User: The target is a beta-lactamase from Solirubrobacterales, possibly just one domain of the protein. The starting design is a 67-residue minibinder.

Target sequence: MHRFRKLLSTLALTLAVPTAAAHAAPVQRPDLERHFTAAGTTGTMVVQRSGHRPRTWVVGERSAQRFLPSSTFKIPNALLAIDRGVASGADQPYPGPNPNVLVDGAPFLPVVCEGDLTLATALANSCIPIFQRIARQVGLRTYTRELARMDYGNHDMAGAQVDRFWLDGPLAISAREQVEFLRRLERGALPVSRRAVHEVQDMLVLERDKCGVLRGKTGYVFTTAPRVGWWVGWVERGEDTYTFALNLDITRPEHPAARMTIGRAILGELGALGASC

Starting binder sequence: MRLRELAAIFQERLAEKLKENPNANKQDLAYEVKDEVMEEHFGSIEPTGDPDAIDFYDLFFKAMGYE

Modelled complex:
Amino acid sequence: MHRFRKLLSTLALTLAVPTAAAHAAPVQRPDLERHFTAAGTTGTMVVQRSGHRPRTWVVGERSAQRFLPSSTFKIPNALLAIDRGVASGADQPYPGPNPNVLVDGAPFLPVVCEGDLTLATALANSCIPIFQRIARQVGLRTYTRELARMDYGNHDMAGAQVDRFWLDGPLAISAREQVEFLRRLERGALPVSRRAVHEVQDMLVLERDKCGVLRGKTGYVFTTAPRVGWWVGWVERGEDTYTFALNLDITRPEHPAARMTIGRAILGELGALGASC
Amino acid sequence: MRLRELAAIFQERLAEKLKENPNANKQDLAYEVKDEVMEEHFGSIEPTGDPDAIDFYDLFFKAMGYE
């Protein structure tokens, strides 16, 4: 239970610093939990609008709870890969499927990592093996330093395995922290090159239309129970940007798709998406 | 059910989903189909108890690069 005393109460001038004004509480939207309930699951979504009327909305009770980032880590991983020169950019080639698990002499799951990929298509397909190779080239020492500089989640790398730490720990991140990180990426306020920022922002585009640009990345946490689905990103719409992070429990086959179905419904109700622009 | 048969069922259904959803994320569809196959053949997306479920689950994640 979160303990509140009174957020803006100030005694006697006190606190000499404008601390009382520093943190307006996010707006809770318990009415929007119905989207999770209708899908037969539980979860959270944080949405931060930036622009001339900034606001943060929170749906659900676990916005501060940390989970493994899973494939949402491809975002900072691609940033570091490009910034450190491990990948040349979005067009860096990665020929051939990896891994090559065979059933009756044919690749079992060819469509995710099969064929010639680039960094961009490996990210879009969420090809784990290519990003594990990148991680071995980036190195654990670099991740330890740079994730702390980025303030990415708990940035905990104690005992981490260089090619697994985003899949089975100790690195973990909350929906709130995803939004904070992605806001810095959107603004170009991360300690990486402008080129790395630009390339990764472009690789995350899911949709462009006359109303705006939707960027996102999914994740599926499969190494813990319950399994957790992520959808994180941001929407540019007019003068506003809506940065978001959603997670939900995956206990049924329809729940992976619900990450985006629920996320789009909530973004629509908050004015980030919709037909009337 | 034998691993080969489960693999064939998975691959056929994934191919169908890819044709129906050509712009979808391929990994996301693969997870969806894996969970559908698990639910339909074993009654749970979790691989507990049944050796065939464990074998199919392990095949899937090995193919995703998790080892």

What is the site like?

Model: Target loops present the nonpolar V101, V103, F108, V111 and F222. The site also includes S71, S126, T218, Y220, the I250 to P253 stretch, and the positively charged R227 and R259. All structures and outcomes here are computed, so any statement about binding is a prediction from a modeled interface, not a measurement.

User: Trial 1 changes the binder by K26S, D28P and E67A. K26 rests against target V111, D28 bonds to target T218 and R259, and E67's backbone bonds to target R164. What happens?

Model: It scores far below the start, with no reliable placement on the target. Proline removes a salt bridge and may distort helix 2, though the changes cannot be separated.

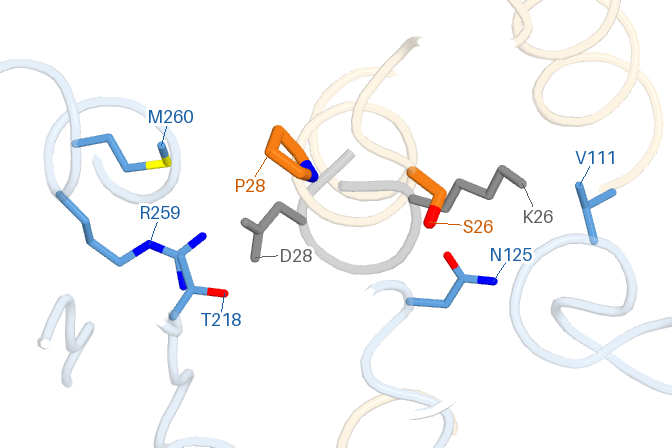
K26S and D28P near target V111, T218 and R259, with old side chains gray, new ones orange and target residues blue. The close-ups each come from a single predicted structure, whose polar contacts are dashed; only those that persist from model to model count as bonds in the text.

User: Trial 2 combines E46A and Y66L, both in loops. E46 forms a salt bridge with target R227, and Y66 lies against target L167, F222 and T223.

Model: This ranks far worse than the start, and its position is uncertain. Losing the charge pair, the broad ring or both could be responsible.

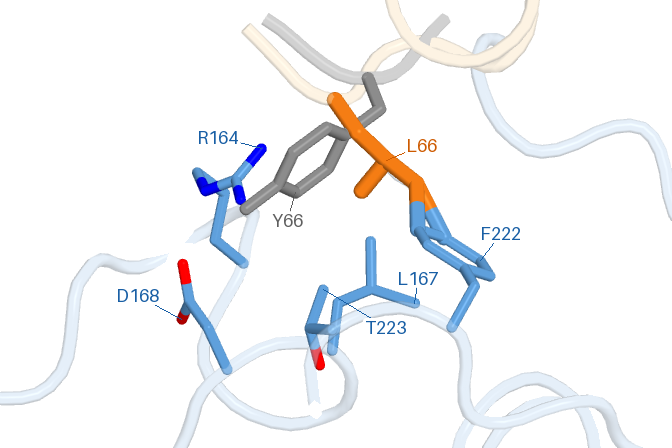
Y66L near target L167, F222 and T223.

User: Trial 3 makes Y31N and E46V. Y31, in helix 2, leans on target Y220, while E46 pairs with target R227.

Model: It comes out behind in the prediction, without a dependable binding arrangement. A small, polar asparagine probably replaces ring contact poorly, but the salt bridge goes too.

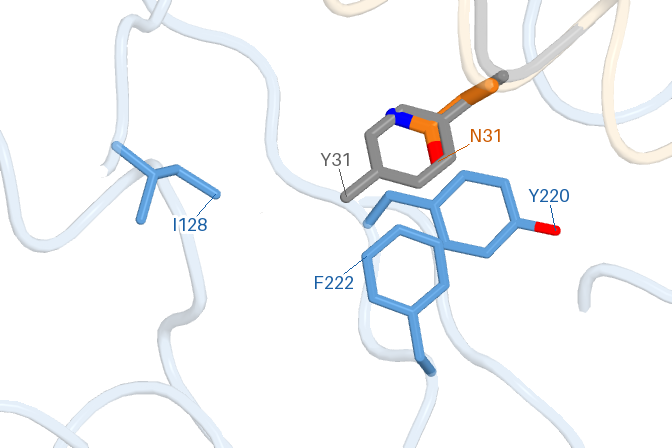
Y31N beside target Y220 and F222.

User: What about trial 4, with L18F, Q27H and D35Y? L18 touches target V111, Q27 hydrogen-bonds to target S126, and D35 engages target Y220, R227 and P253.

Model: The prediction puts it far behind the start and cannot place it confidently. The added rings may crowd the interface or disrupt its polar bonds.

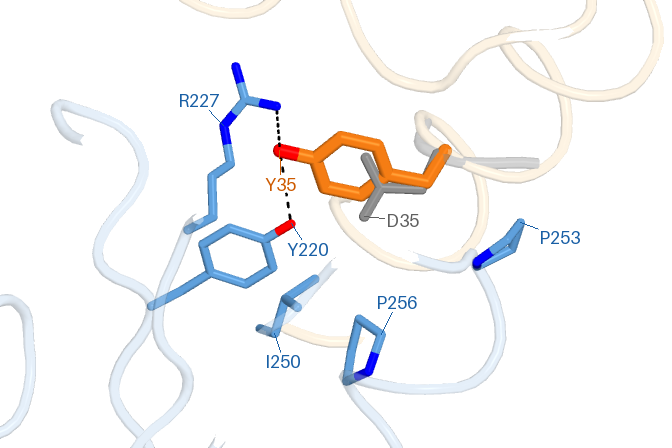
D35Y near target Y220, R227 and P253.

User: Trial 5 pairs I45F with Y66H. I45 sits in a loop against target R227, I250, T251 and P253, and Y66 covers target L167, F222 and T223.

Model: It scores below the start, with an uncertain pose. Phenylalanine may be too bulky, or histidine too polar for its neighbors.

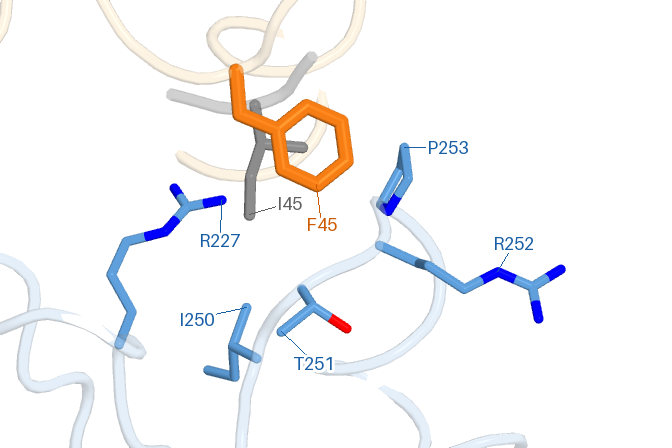
I45F beside target R227 and I250 to P253.

User: Trial 6 makes E39W and E46V. E39, in helix 2, touches target P253 and forms a salt bridge with target R252. E46 pairs with target R227.

Model: It ranks better and becomes the current lead. W39 lies against target R252 and P253, while V46 only grazes R227. Binder K26 gains contact with target V112, and binder D35 loses its salt bridge. Tryptophan's flat face plausibly suits the proline and arginine better than an exposed charge pair does, although neither change is tested alone.

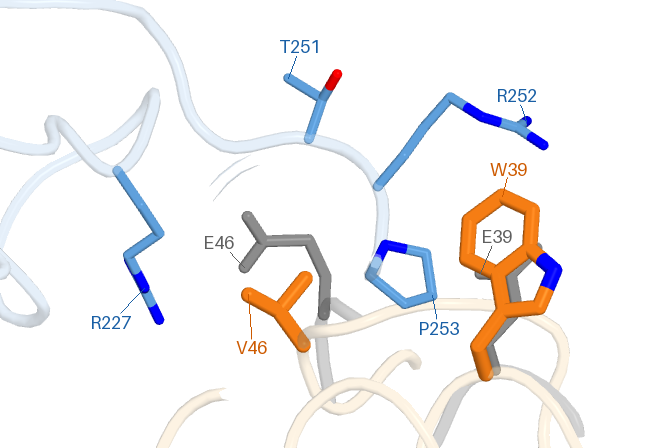
E39W and E46V near target R227, R252 and P253.

User: Trial 7 applies Q27H and Y66L to that lead. Q27 now hydrogen-bonds to target S71 and S126. Y66 bonds to target D168 and touches R164, L167, F222 and T223.

Model: The pair is predicted to diminish binding. H27 stays against target S126 but loses S71. L66 touches only target I128 and F222. Histidine probably lacks the right bonding geometry, and leucine lacks tyrosine's reach and hydroxyl.

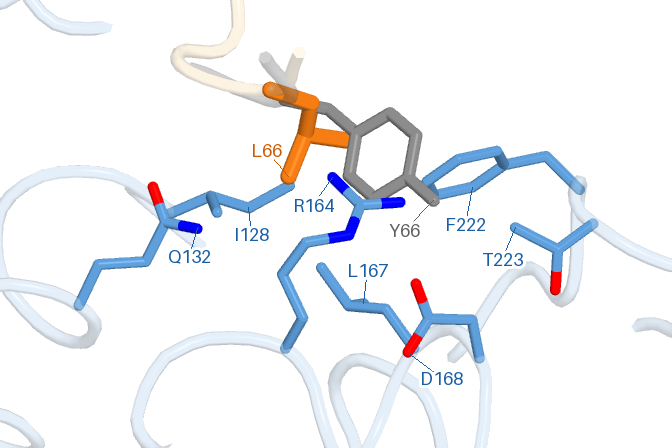
Y66L among target I128, L167, D168 and F222.

User: Trial 8 tries F10L and D35Q. F10, in helix 1, meets target F108. D35 hydrogen-bonds to target Y220 and touches P253.

Model: It falls far below the current lead, and no trustworthy pose emerges. Both changes look conservative, yet one removes a ring and the other makes an acid longer and neutral. Either could spoil the fit.

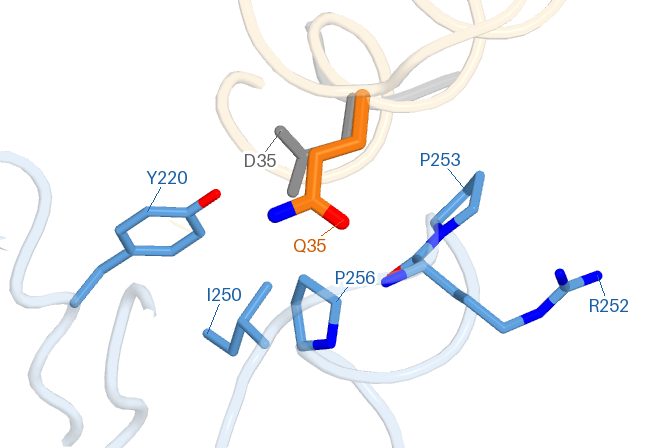
D35Q laid onto the earlier design's pose, near target Y220 and P253.

User: Trial 9 has N25S, I45V and F61M. N25, in a loop, bonds to the backbone of target A124. I45 lines target I250 to P253, and F61, in helix 3, touches target F222.

Model: This ranks worse than the current lead. S25 and M61 keep their predecessors' partners, while V45 loses target I250. These small differences do not clearly explain the drop.

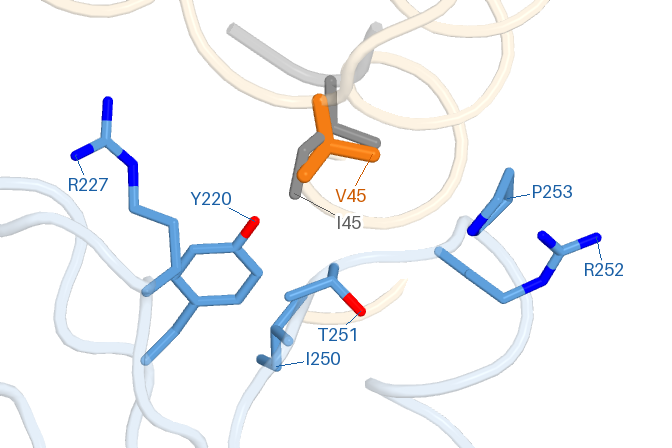
I45V alongside target I250 to P253.

User: Trial 10 makes Q27E and Y31F in helix 2. Q27 bonds to target S71 and S126, and Y31 contacts target Y220 and F222.

Model: It scores far above the current lead and takes its place. E27 keeps the bonds to both serines, F31 keeps both aromatic partners, and binder L59 gains target V101. With contacts so similar, chemistry is the likelier explanation. Glutamate may accept stronger hydrogen bonds, in a site that also contains target K74 and R259, and phenylalanine may avoid burying a hydroxyl. The credit belongs to the pair.

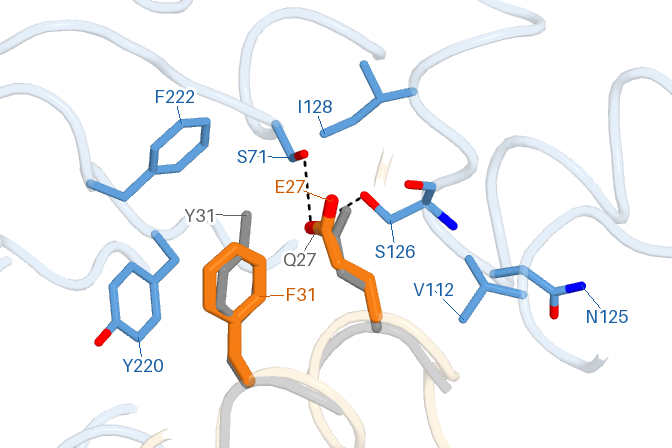
Q27E and Y31F with target S71, S126, Y220 and F222.

User: Trial 11 changes neighboring loop residues, I45V and V46T. I45 runs along target I250 to P253, and V46 touches target R227.

Model: It comes out behind in the prediction. Both new residues keep the same partners, though binder L59 loses target V101. Threonine's polarity might matter, but the contacts offer no clear cause.

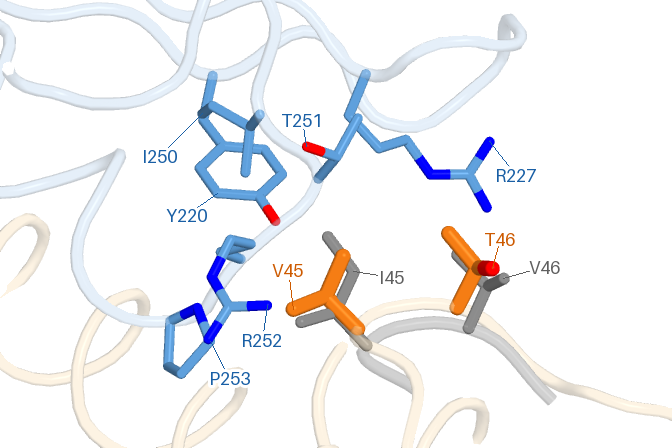
I45V and V46T near target R227 and I250 to P253.

User: Trial 12 combines I45V and F61A. I45 contacts target I250 to P253, and F61 rests on target F222.

Model: It ranks about level, so the current lead stays. V45 loses target I250. A61 still reaches F222, and binder K34, Y57 and F60 now touch that ring too. These neighbors may compensate, suggesting that position 61 need not be large.

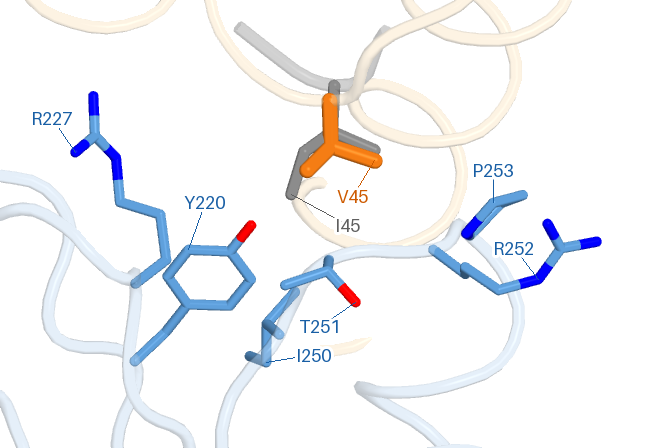
I45V near target I250, T251 and P253.

User: Trial 13 brings D28W, W39V and E67W. D28 bonds to target T218 and R259, W39 covers target R252 and P253, and E67 just brushes target R164.

Model: It is predicted to destabilize the complex greatly, leaving no convincing pose. As in trial 1, replacing D28 accompanies a large drop, which suggests its short, charged side chain matters. However, both trials also change position 67, and this one removes W39.

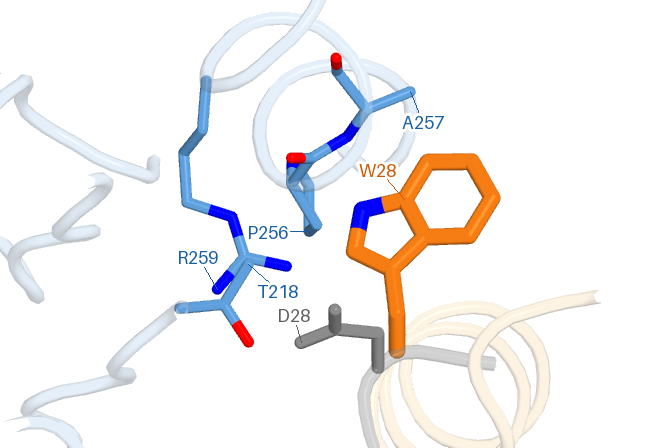
D28W near target T218 and R259.

User: Trial 14 makes N25S and I45V. N25 bonds to the backbone of target A124, and I45 adjoins target I250 to P253.

Model: The ranking is essentially unchanged, and the current lead remains. S25 preserves the bond, while V45 gives up target I250 but keeps the rest. Both smaller residues seem tolerated. That casts some suspicion on F61M in trial 9, although the lead differs there and alanine is tolerated at 61.

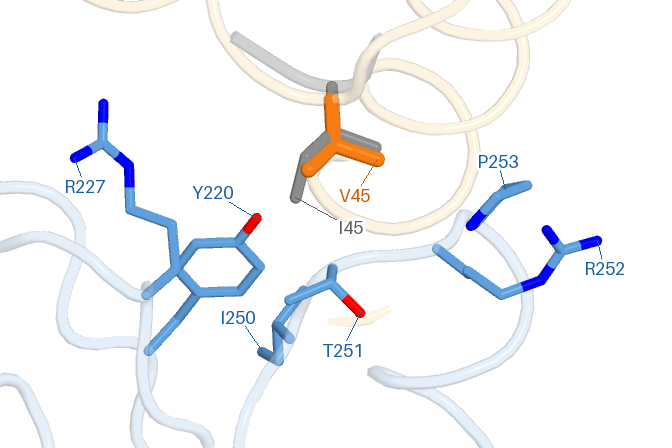
I45V with target T251, R252 and P253.

User: Trial 15 pairs K34Y with I45V. K34, in helix 2, hydrogen-bonds to target Y220, and I45 borders target I250 to P253.

Model: It scores below the current lead. Y34 trades the Y220 bond for contact with target F222, and V45 loses I250. Around target R227, binder D35 regains its salt bridge and V45 makes a backbone bond, while binder Y57 loses its hydrogen bond. These mixed shifts leave the cause unclear.

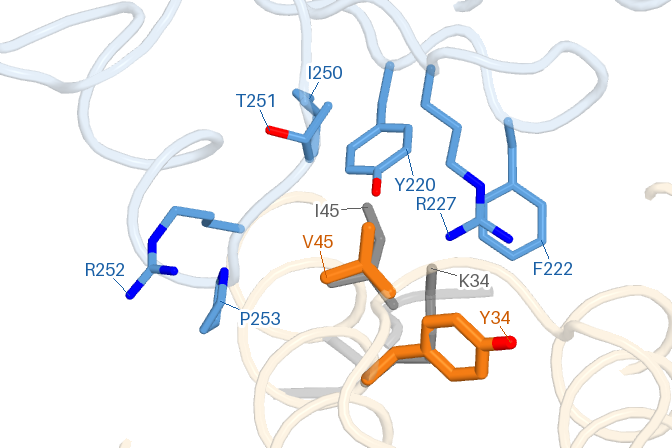
I45V and K34Y near target Y220, F222, R227 and I250.

User: Trial 16 makes N25S, K34Y and D52A. N25 bonds to target A124 and K34 to target Y220. D52, in helix 3, has no lasting target contact.

Model: This comes out ahead in the prediction and becomes the current lead. Y34 meets target F222, S25 only skims A124 to S126, and A52 has no steady partner. Binder D35 and the I45 backbone bond to target R227. Similar shifts appear in trial 15, so they cannot explain the gain alone. Keeping I45 may help, or alanine may steady helix 3.

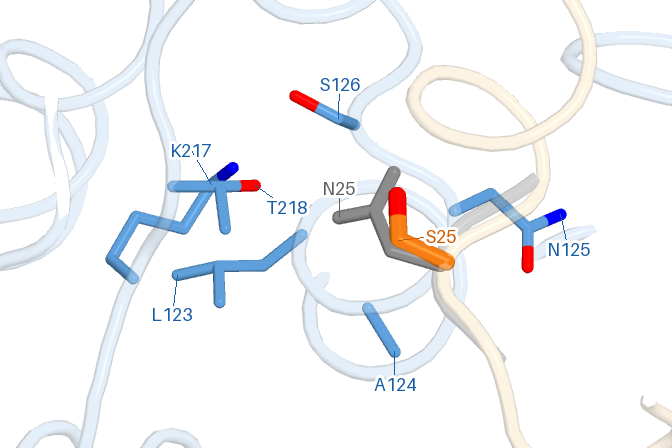
N25S near target A124, N125 and S126.

User: Trial 17 tries E27D, F31M and F60H. E27 bonds to target S71 and S126, F31 touches target Y220 and F222, and F60, in helix 3, also meets F222.

Model: It ranks far worse than the current lead. D27 loses the hydrogen bonds to both serines, M31 keeps only target Y220, and H60 merely grazes target F108. Binder Y34 and Y57 also lose F222. Aspartate is probably too short despite having the same charge, and the aromatic cluster appears to loosen.

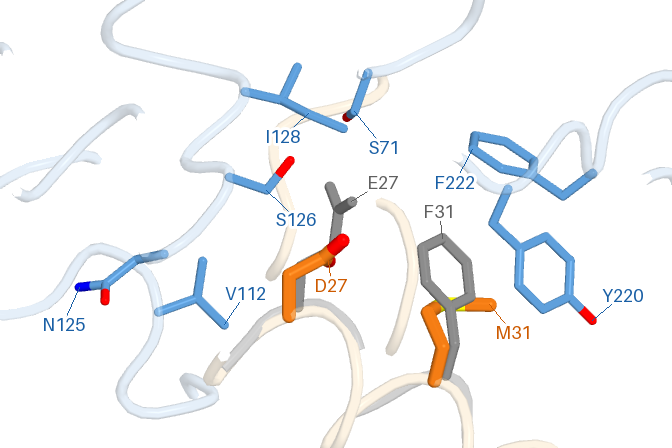
E27D and F31M near target S71, S126, Y220 and F222.

User: Which design ranks best overall?

Model: The one from trial 16, which carries N25S, Q27E, Y31F, K34Y, E39W, E46V and D52A. It scores far above the start, with a confidently predicted interface.

Final binder sequence: MRLRELAAIFQERLAEKLKENPNASKEDLAFEVYDEVMWEHFGSIVPTGDPAAIDFYDLFFKAMGYE

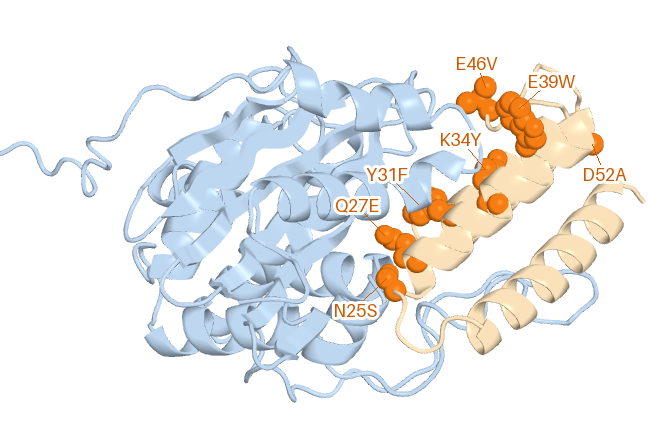
The whole final complex, with the target pale blue, the binder pale orange and side chains that differ from the start as orange spheres.

User: What does this target want from a binder?

Model: The predictions favor well-placed acids among nonpolar contacts, with most of the interface carried by helix 2. Binder E27 reaches target S71 and S126, D28 meets T218 and R259, and D35 meets Y220 and R227.

They also favor rings around target F222, supplied by binder F31, Y34, Y57, F60 and Y66, and a broad side chain such as W39 against target R252 and P253. Binder A7, F10, L59 and A63 cover target F108. Position 45 suits a branched aliphatic residue, while 25 and 61 tolerate smaller ones, and 46 need not be acidic.

The changes to avoid are histidine or aspartate at 27, replacing the acids at 28 or 35, nonaromatic residues at 31, and losing Y66. Since every trial combines changes, these predicted preferences are firmer for the combinations than for any single position.